The starting design is a nanobody directed at a response regulator receiver domain-containing protein from Solirubrobacter.

Target sequence: MPELPSALVVDDDPVSLMLLSAWATGAGLKPATATDGLQAHRILLSGLKPAVIVTDIEMPKLDGHALIKRVRENVALSTIPVIVVSSQPPEDEHEADHWFGKGDSARVTSVLRAVAAAAG

Starting nanobody sequence: QVQLVESGGGLAKPGGSLRLSCVATGTIGSIDSAGWYRQAPGKDRELVAEIFRLNALYYADSVKGRFTISRDDAKNAVYLQMSDLKSEDTAVYYCNIADRSYRGGTPRIKGYWGQGTRVTVSS

Structure prediction before any mutation:
Amino acid sequence: MPELPSALVVDDDPVSLMLLSAWATGAGLKPATATDGLQAHRILLSGLKPAVIVTDIEMPKLDGHALIKRVRENVALSTIPVIVVSSQPPEDEHEADHWFGKGDSARVTSVLRAVAAAAG
Amino acid sequence: QVQLVESGGGLAKPGGSLRLSCVATGTIGSIDSAGWYRQAPGKDRELVAEIFRLNALYYADSVKGRFTISRDDAKNAVYLQMSDLKSEDTAVYYCNIADRSYRGGTPRIKGYWGQGTRVTVSS
């Protein structure tokens, strides 16, 4: 059986983290979880090459904006799609590939399925 | 600066069809994602359909099977084919396009809105 492509799911709220992980699984991705941007960045540096990063913005230690900046600055990681799922609205211009609200499960799942298919 | 020009609205009978068009003009890089929203009198604006990169699609339940969103990247255009129109589809329809550009390899996403095109479905 082919291995599923990974999703790195990042959120400091355990309920949100569980929900995002379930959405990733339902889309055909294998979730790896982090509770803040610093943990997420360490996982990426340890060699995980996810097909997508799904992240909240407001998190302790390293927030989602800073995580995205770290990802984009590292040539080995810079092309990984980043999807924000946050109660915080996007600014007029942003650096994530997509920005969704916490209630946007159908839209998020649609994008995650497409990412999973492209990686397979 | 980017401007969106919507067209194709008008009057239709129930069961009829209309095709909405939205063309981006000006200094657009590429369409990242695009959607159609609608606002009926006295109601909040609602998302009707959305098309993302990699052909990911979203449709509101009220329009599934009747409406089809599509895009033509060569023309910087987004379309909404509306079929089997119902009176509850009466609204002003707004196009939203997210422009994707890059600065030093980093994507920059900026959204733009059209002025709206009116669709009236009356018996």

Residues are numbered sequentially along each chain, without an antibody numbering scheme. The binder's CDR2 lies against the target's strand residues His98 and Phe100 and its helical surface from Ala106 to Ala118, while CDR3 follows the acidic target loop from Asp92 to Asp97. All structures and outcomes here are computational predictions, without experimental confirmation. Each step is compared with the reference, the best design up to that point.

Taken on its own, K110R appears to be neutral for predicted binding. The binder's Lys110 forms a salt bridge with target Asp92, which arginine only grazes. That pairing may therefore be dispensable, and the reference is unchanged.

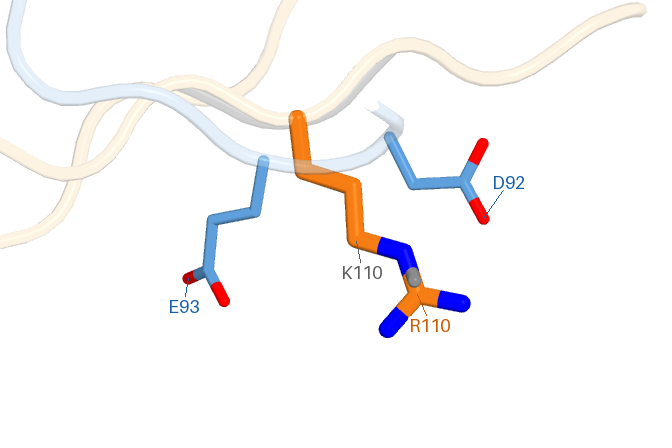
K110R beside target Asp92 and Glu93, with the old side chain in gray, the new one in orange and target residues in blue. These views use one predicted model apiece and draw its polar contacts as dashes; a bond that most other predictions lack is treated as absent in the text.

Provided E50Y, T106K and R108Y are present, the binder's hold is expected to loosen sharply. In the reference, binder Glu50 pairs with target Arg107, while binder Thr106 and Arg108 both lie against target Glu95. The variant has no reliable pose and is dropped. Losing the Glu50 charge could matter, but the mutations cannot be separated.

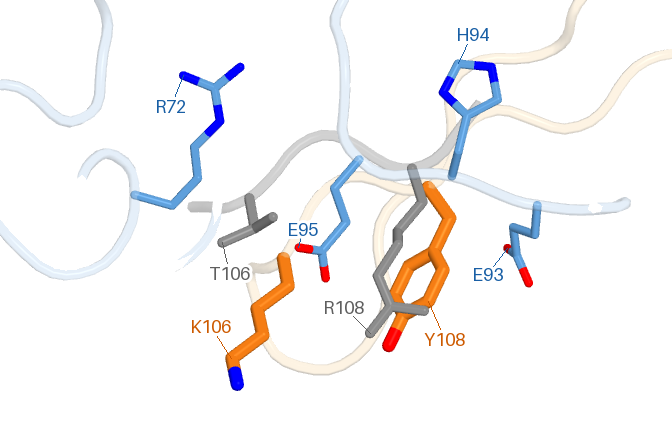
R108Y and T106K, overlaid on the earlier pose, near target Arg72, Glu93, His94 and Glu95.

With F52S, the binder is predicted to grip the target far worse. Its Phe52 in CDR2 covers target His98, Phe100 and Val111, and the serine variant cannot be placed confidently. A small polar side chain presumably leaves this largely hydrophobic patch unfilled, so phenylalanine stays.

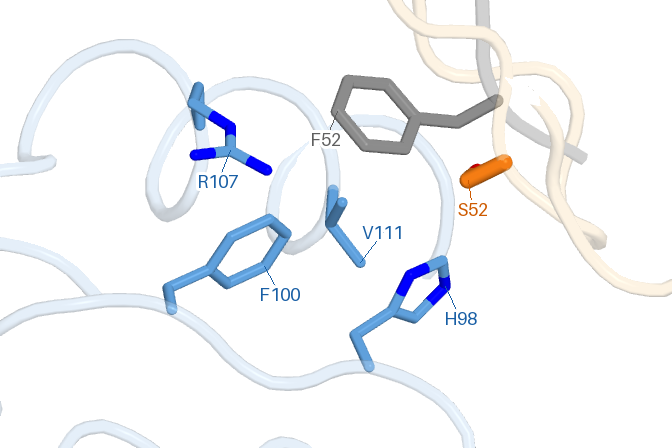
F52S among target His98, Phe100, Arg107 and Val111.

Taken together, L54Y, P107Y and I109Y appear to disfavor binding in the model and are discarded. Binder Leu54 spans target Ala114, Val115 and Ala118, whereas tyrosine keeps only Val115, and binder position 107 loses target Arg72. The new Tyr109 keeps the backbone hydrogen bond to target His94, packs further along the loop and hydrogen-bonds to target Asp97. Binder Arg100 loses its salt bridge to that aspartate as binder Arg103 gains one to target Glu93. The additions apparently fail to offset the losses.

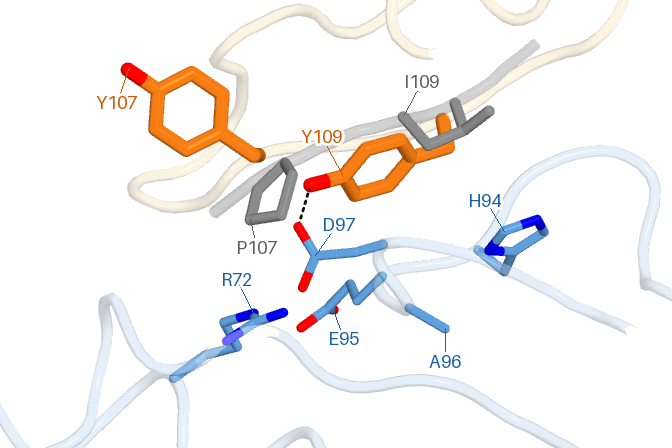
I109Y and P107Y with target Arg72, His94, Glu95, Ala96 and Asp97.

Provided D32Y, L54A and P107K are present, the predicted hold weakens greatly, and the set is rejected. No dependable pose emerges. Alanine would shorten binder Leu54's reach along the target helix, lysine would put a positive charge near target Arg72, and tyrosine would add bulk where binder Asp32 skims target Asp97 and His98. Any of these might contribute.

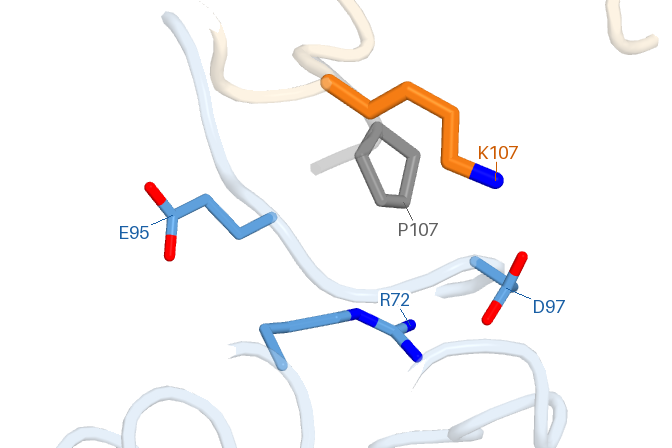
P107K, overlaid on the earlier pose, near target Arg72, Glu95 and Asp97.

With R100Y, P107K and I109Q, the modelled grip is much poorer, and the reference stands. These CDR3 mutations remove the arginine paired with target Asp97 and replace the nonpolar residues resting on target Arg72 and His94. Without a trustworthy pose, the new contacts are unknown.

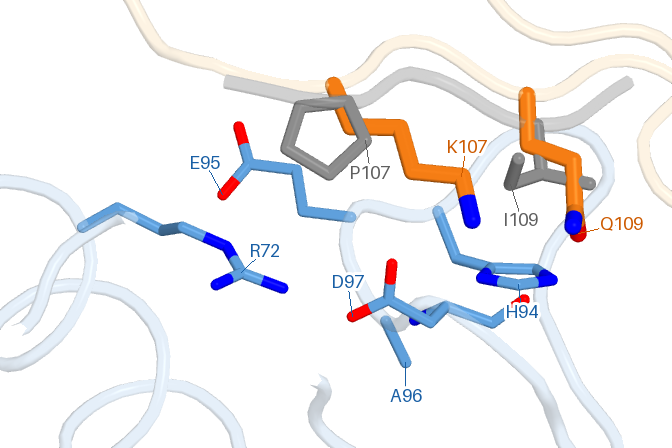
P107K and I109Q, overlaid on the earlier pose, with target Arg72, His94, Glu95, Ala96 and Asp97.

As a group, R100Y, R108D and G111K appear to strongly disfavor predicted binding and are not kept. The pose is again uncertain. The binder gives up its bridge to target Asp97, gains an acid where Arg108 faced target Glu93 and Glu95, and adds a long side chain where Gly111 brushed target Asp92. Poorer charge matching is a plausible cause.

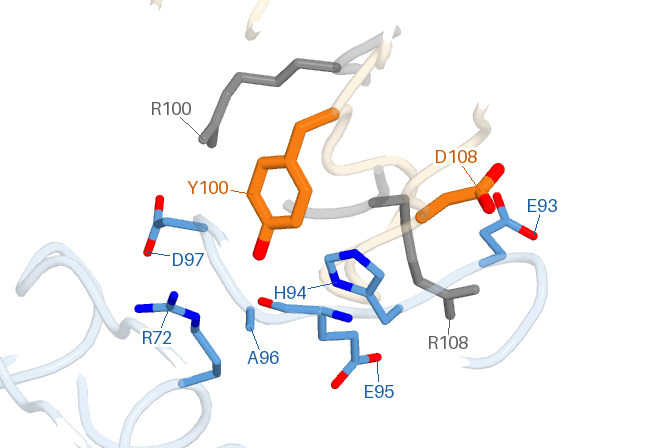
R100Y and R108D, overlaid on the earlier pose, with target Arg72 and the loop from Glu93 to Asp97.

Provided R100E is present, the hold is expected to slacken severely. Glutamate replaces the binder arginine that bridges to target Asp97, and no convincing pose remains. Like charges would repel here, and the tyrosine variants also lacked the positive charge, which suggests that the pairing matters. Arg100 is retained.

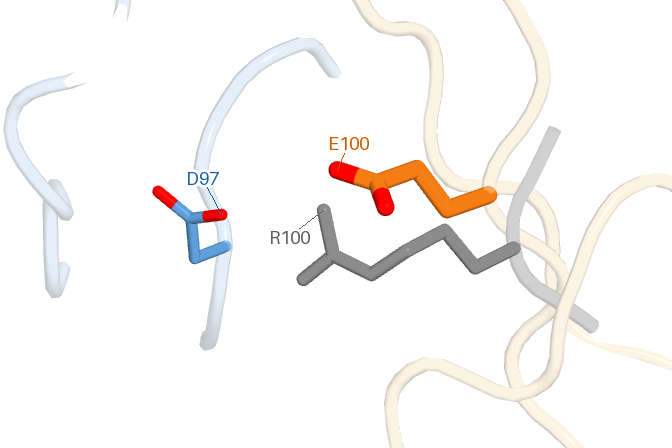
R100E beside target Asp97.

With A56V, the binder is computed to grip far less well. Its Ala56 sits against Val111 on the target helix, and the valine variant finds no secure placement. There is probably too little room for a branched side chain, so alanine remains.

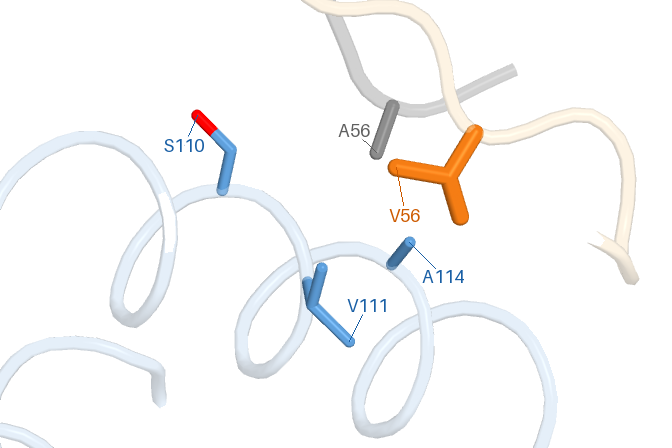
A56V next to target Ser110, Val111 and Ala114.

Taken on its own, D32N appears to favor predicted binding by a wide margin and becomes the reference. In the binder's CDR1, Asp32 makes only glancing contact with target Asp97 and His98, whereas Asn32 hydrogen-bonds to the Asp97 backbone. The amide likely helps by removing a negative charge near an acidic loop and supplying a hydrogen-bond donor of similar size.

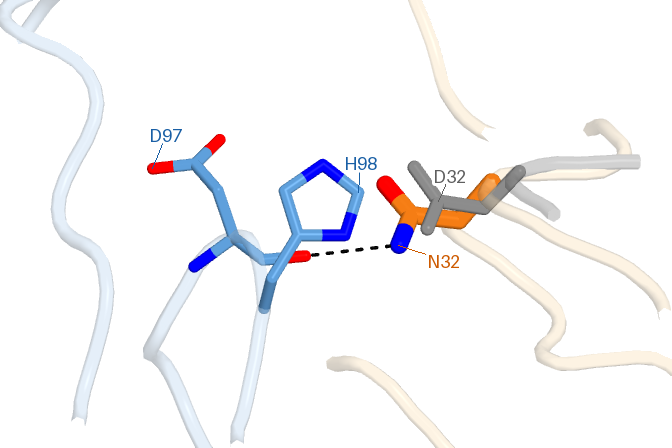
D32N beside target Asp97 and His98.

Provided F52L, R53I and R108L are present, the hold is expected to tighten, and all three enter the reference. Binder Leu52 keeps the phenylalanine's partners and adds target Arg107. Binder Arg53, which originally bridged to target Asp97, by now only skims target His98. Isoleucine instead packs against target Asp97, His98 and Val111, with a backbone hydrogen bond to His98. Binder Leu108 retains target Glu93 but gives up a salt bridge to Glu95. Closer CDR2 packing may outweigh that loss, although no mutation is isolated.

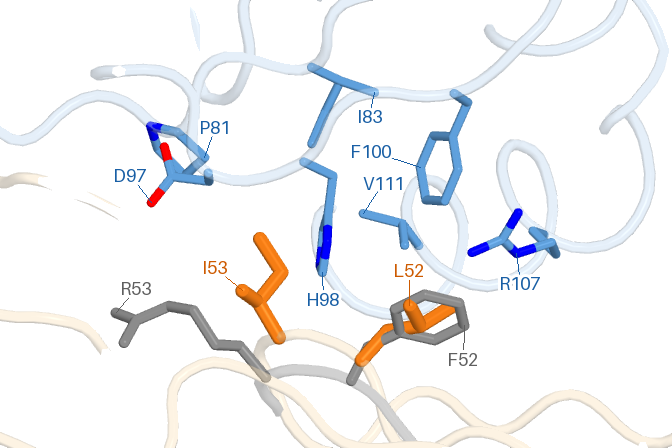
F52L and R53I among target Pro81, Ile83, Asp97, His98, Phe100, Arg107 and Val111.

With N32R, Y58A and I109Y, the predicted grip is far weaker, and the variant is set aside. Binder Arg32 trades the backbone hydrogen bond for a salt bridge with target Asp97, binder Tyr109 also reaches that aspartate, and binder Lys110 gains a bridge to target Glu93. However, binder Ala58 scarcely meets target Arg107, where tyrosine covered both it and Ala106. The lost packing or the lost hydrogen bond could outweigh the new charge pairs.

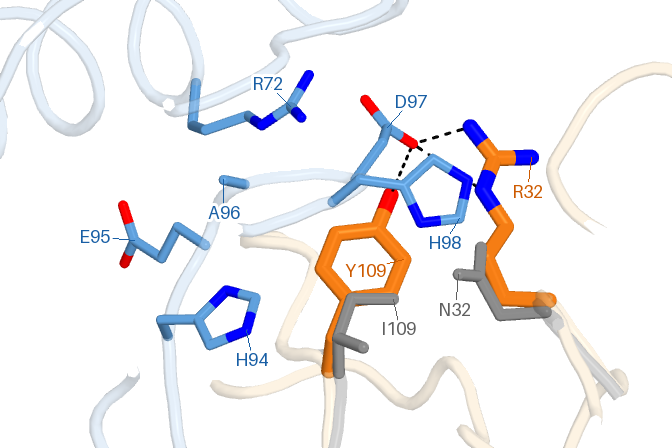
I109Y and N32R with target Arg72 and residues His94 to His98.

Taken alone in this background, K110R again appears neutral for modelled binding. The binder's salt bridge to target Asp92 gives way to faint contact with Asp92 and Glu93. Either basic residue seems acceptable, and lysine stays.

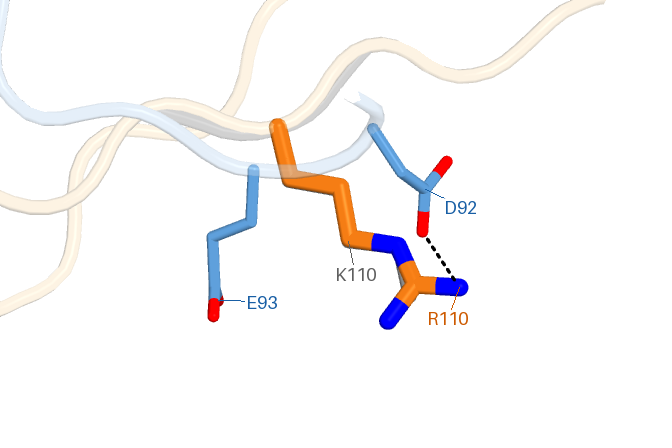
K110R near target Asp92 and Glu93.

Provided P107E is present, the hold is predicted to stay about the same. Binder Pro107 rests on target Arg72, but glutamate does not pair with it and only brushes target His94 and Glu95. A new hydrogen bond from binder Thr106 to Glu95 may compensate. The reference keeps proline.

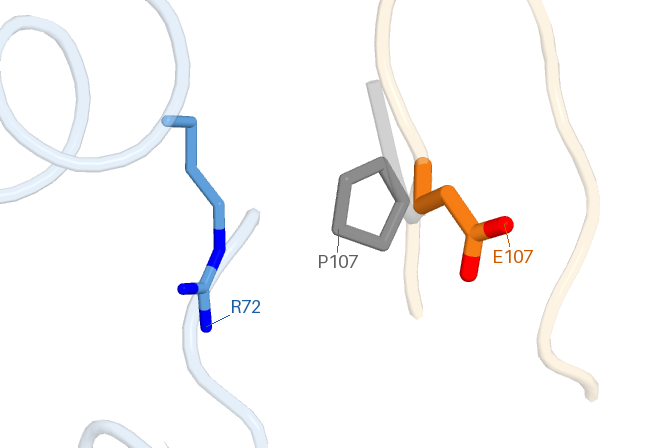
P107E near target Arg72.

With L52F, T106I and L108R, the binder is expected to grip about as well as before, so the reference holds. Binder Phe52 and Ile106 keep their predecessors' partners, binder Arg108 bridges to target Glu93 and Glu95, and binder Ala56 loses contact with target Ser110. Reversing two earlier mutations at no evident cost points to R53I as the source of that earlier gain, though T106I complicates the inference.

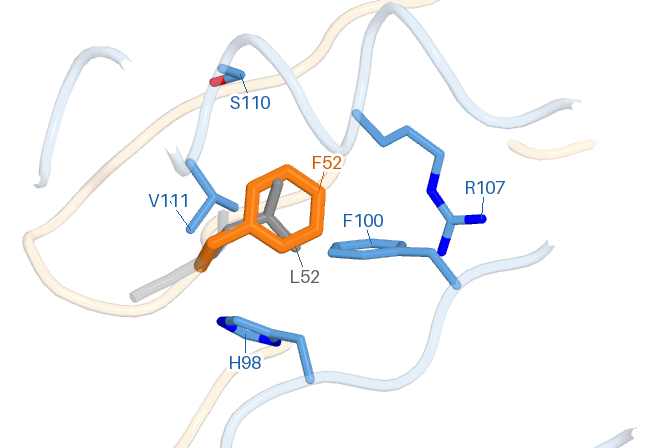
L52F among target His98, Phe100, Arg107, Ser110 and Val111.

The best design overall carries D32N, F52L, R53I and R108L. It has a confidently modelled interface and is predicted to bind far better than the start.

Final nanobody sequence: QVQLVESGGGLAKPGGSLRLSCVATGTIGSINSAGWYRQAPGKDRELVAEILILNALYYADSVKGRFTISRDDAKNAVYLQMSDLKSEDTAVYYCNIADRSYRGGTPLIKGYWGQGTRVTVSS

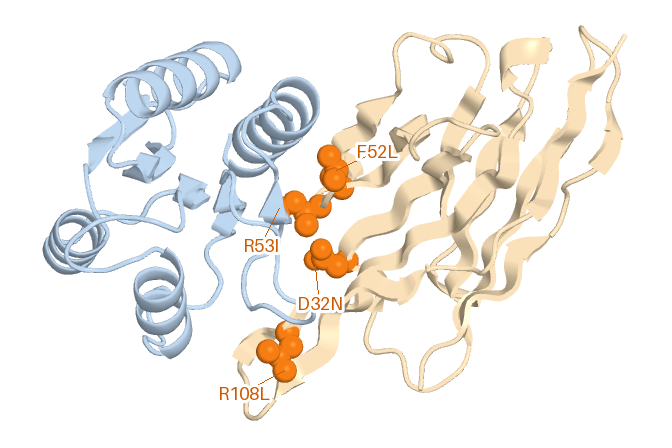
The final complex, with the target in pale blue, the binder in pale orange and the side chains that differ from the start as orange spheres.

For this target, the predictions favor close hydrophobic packing by CDR2 over His98, Phe100 and Val111, with leucine or phenylalanine at binder position 52, probably isoleucine at 53, and a small alanine at 56. Around target Asp97 they favor a neutral hydrogen-bond donor at binder position 32 and arginine at 100. The binder's Glu50, Leu54, Tyr58 and Ile109 seem worth keeping, although they were changed only alongside other residues. Binder positions 106, 107, 108 and 110 tolerate some substitutions. The predictions argue against acids facing target Asp97, a small polar residue at binder position 52, added bulk at 56, and assuming that extra salt bridges will strengthen binding.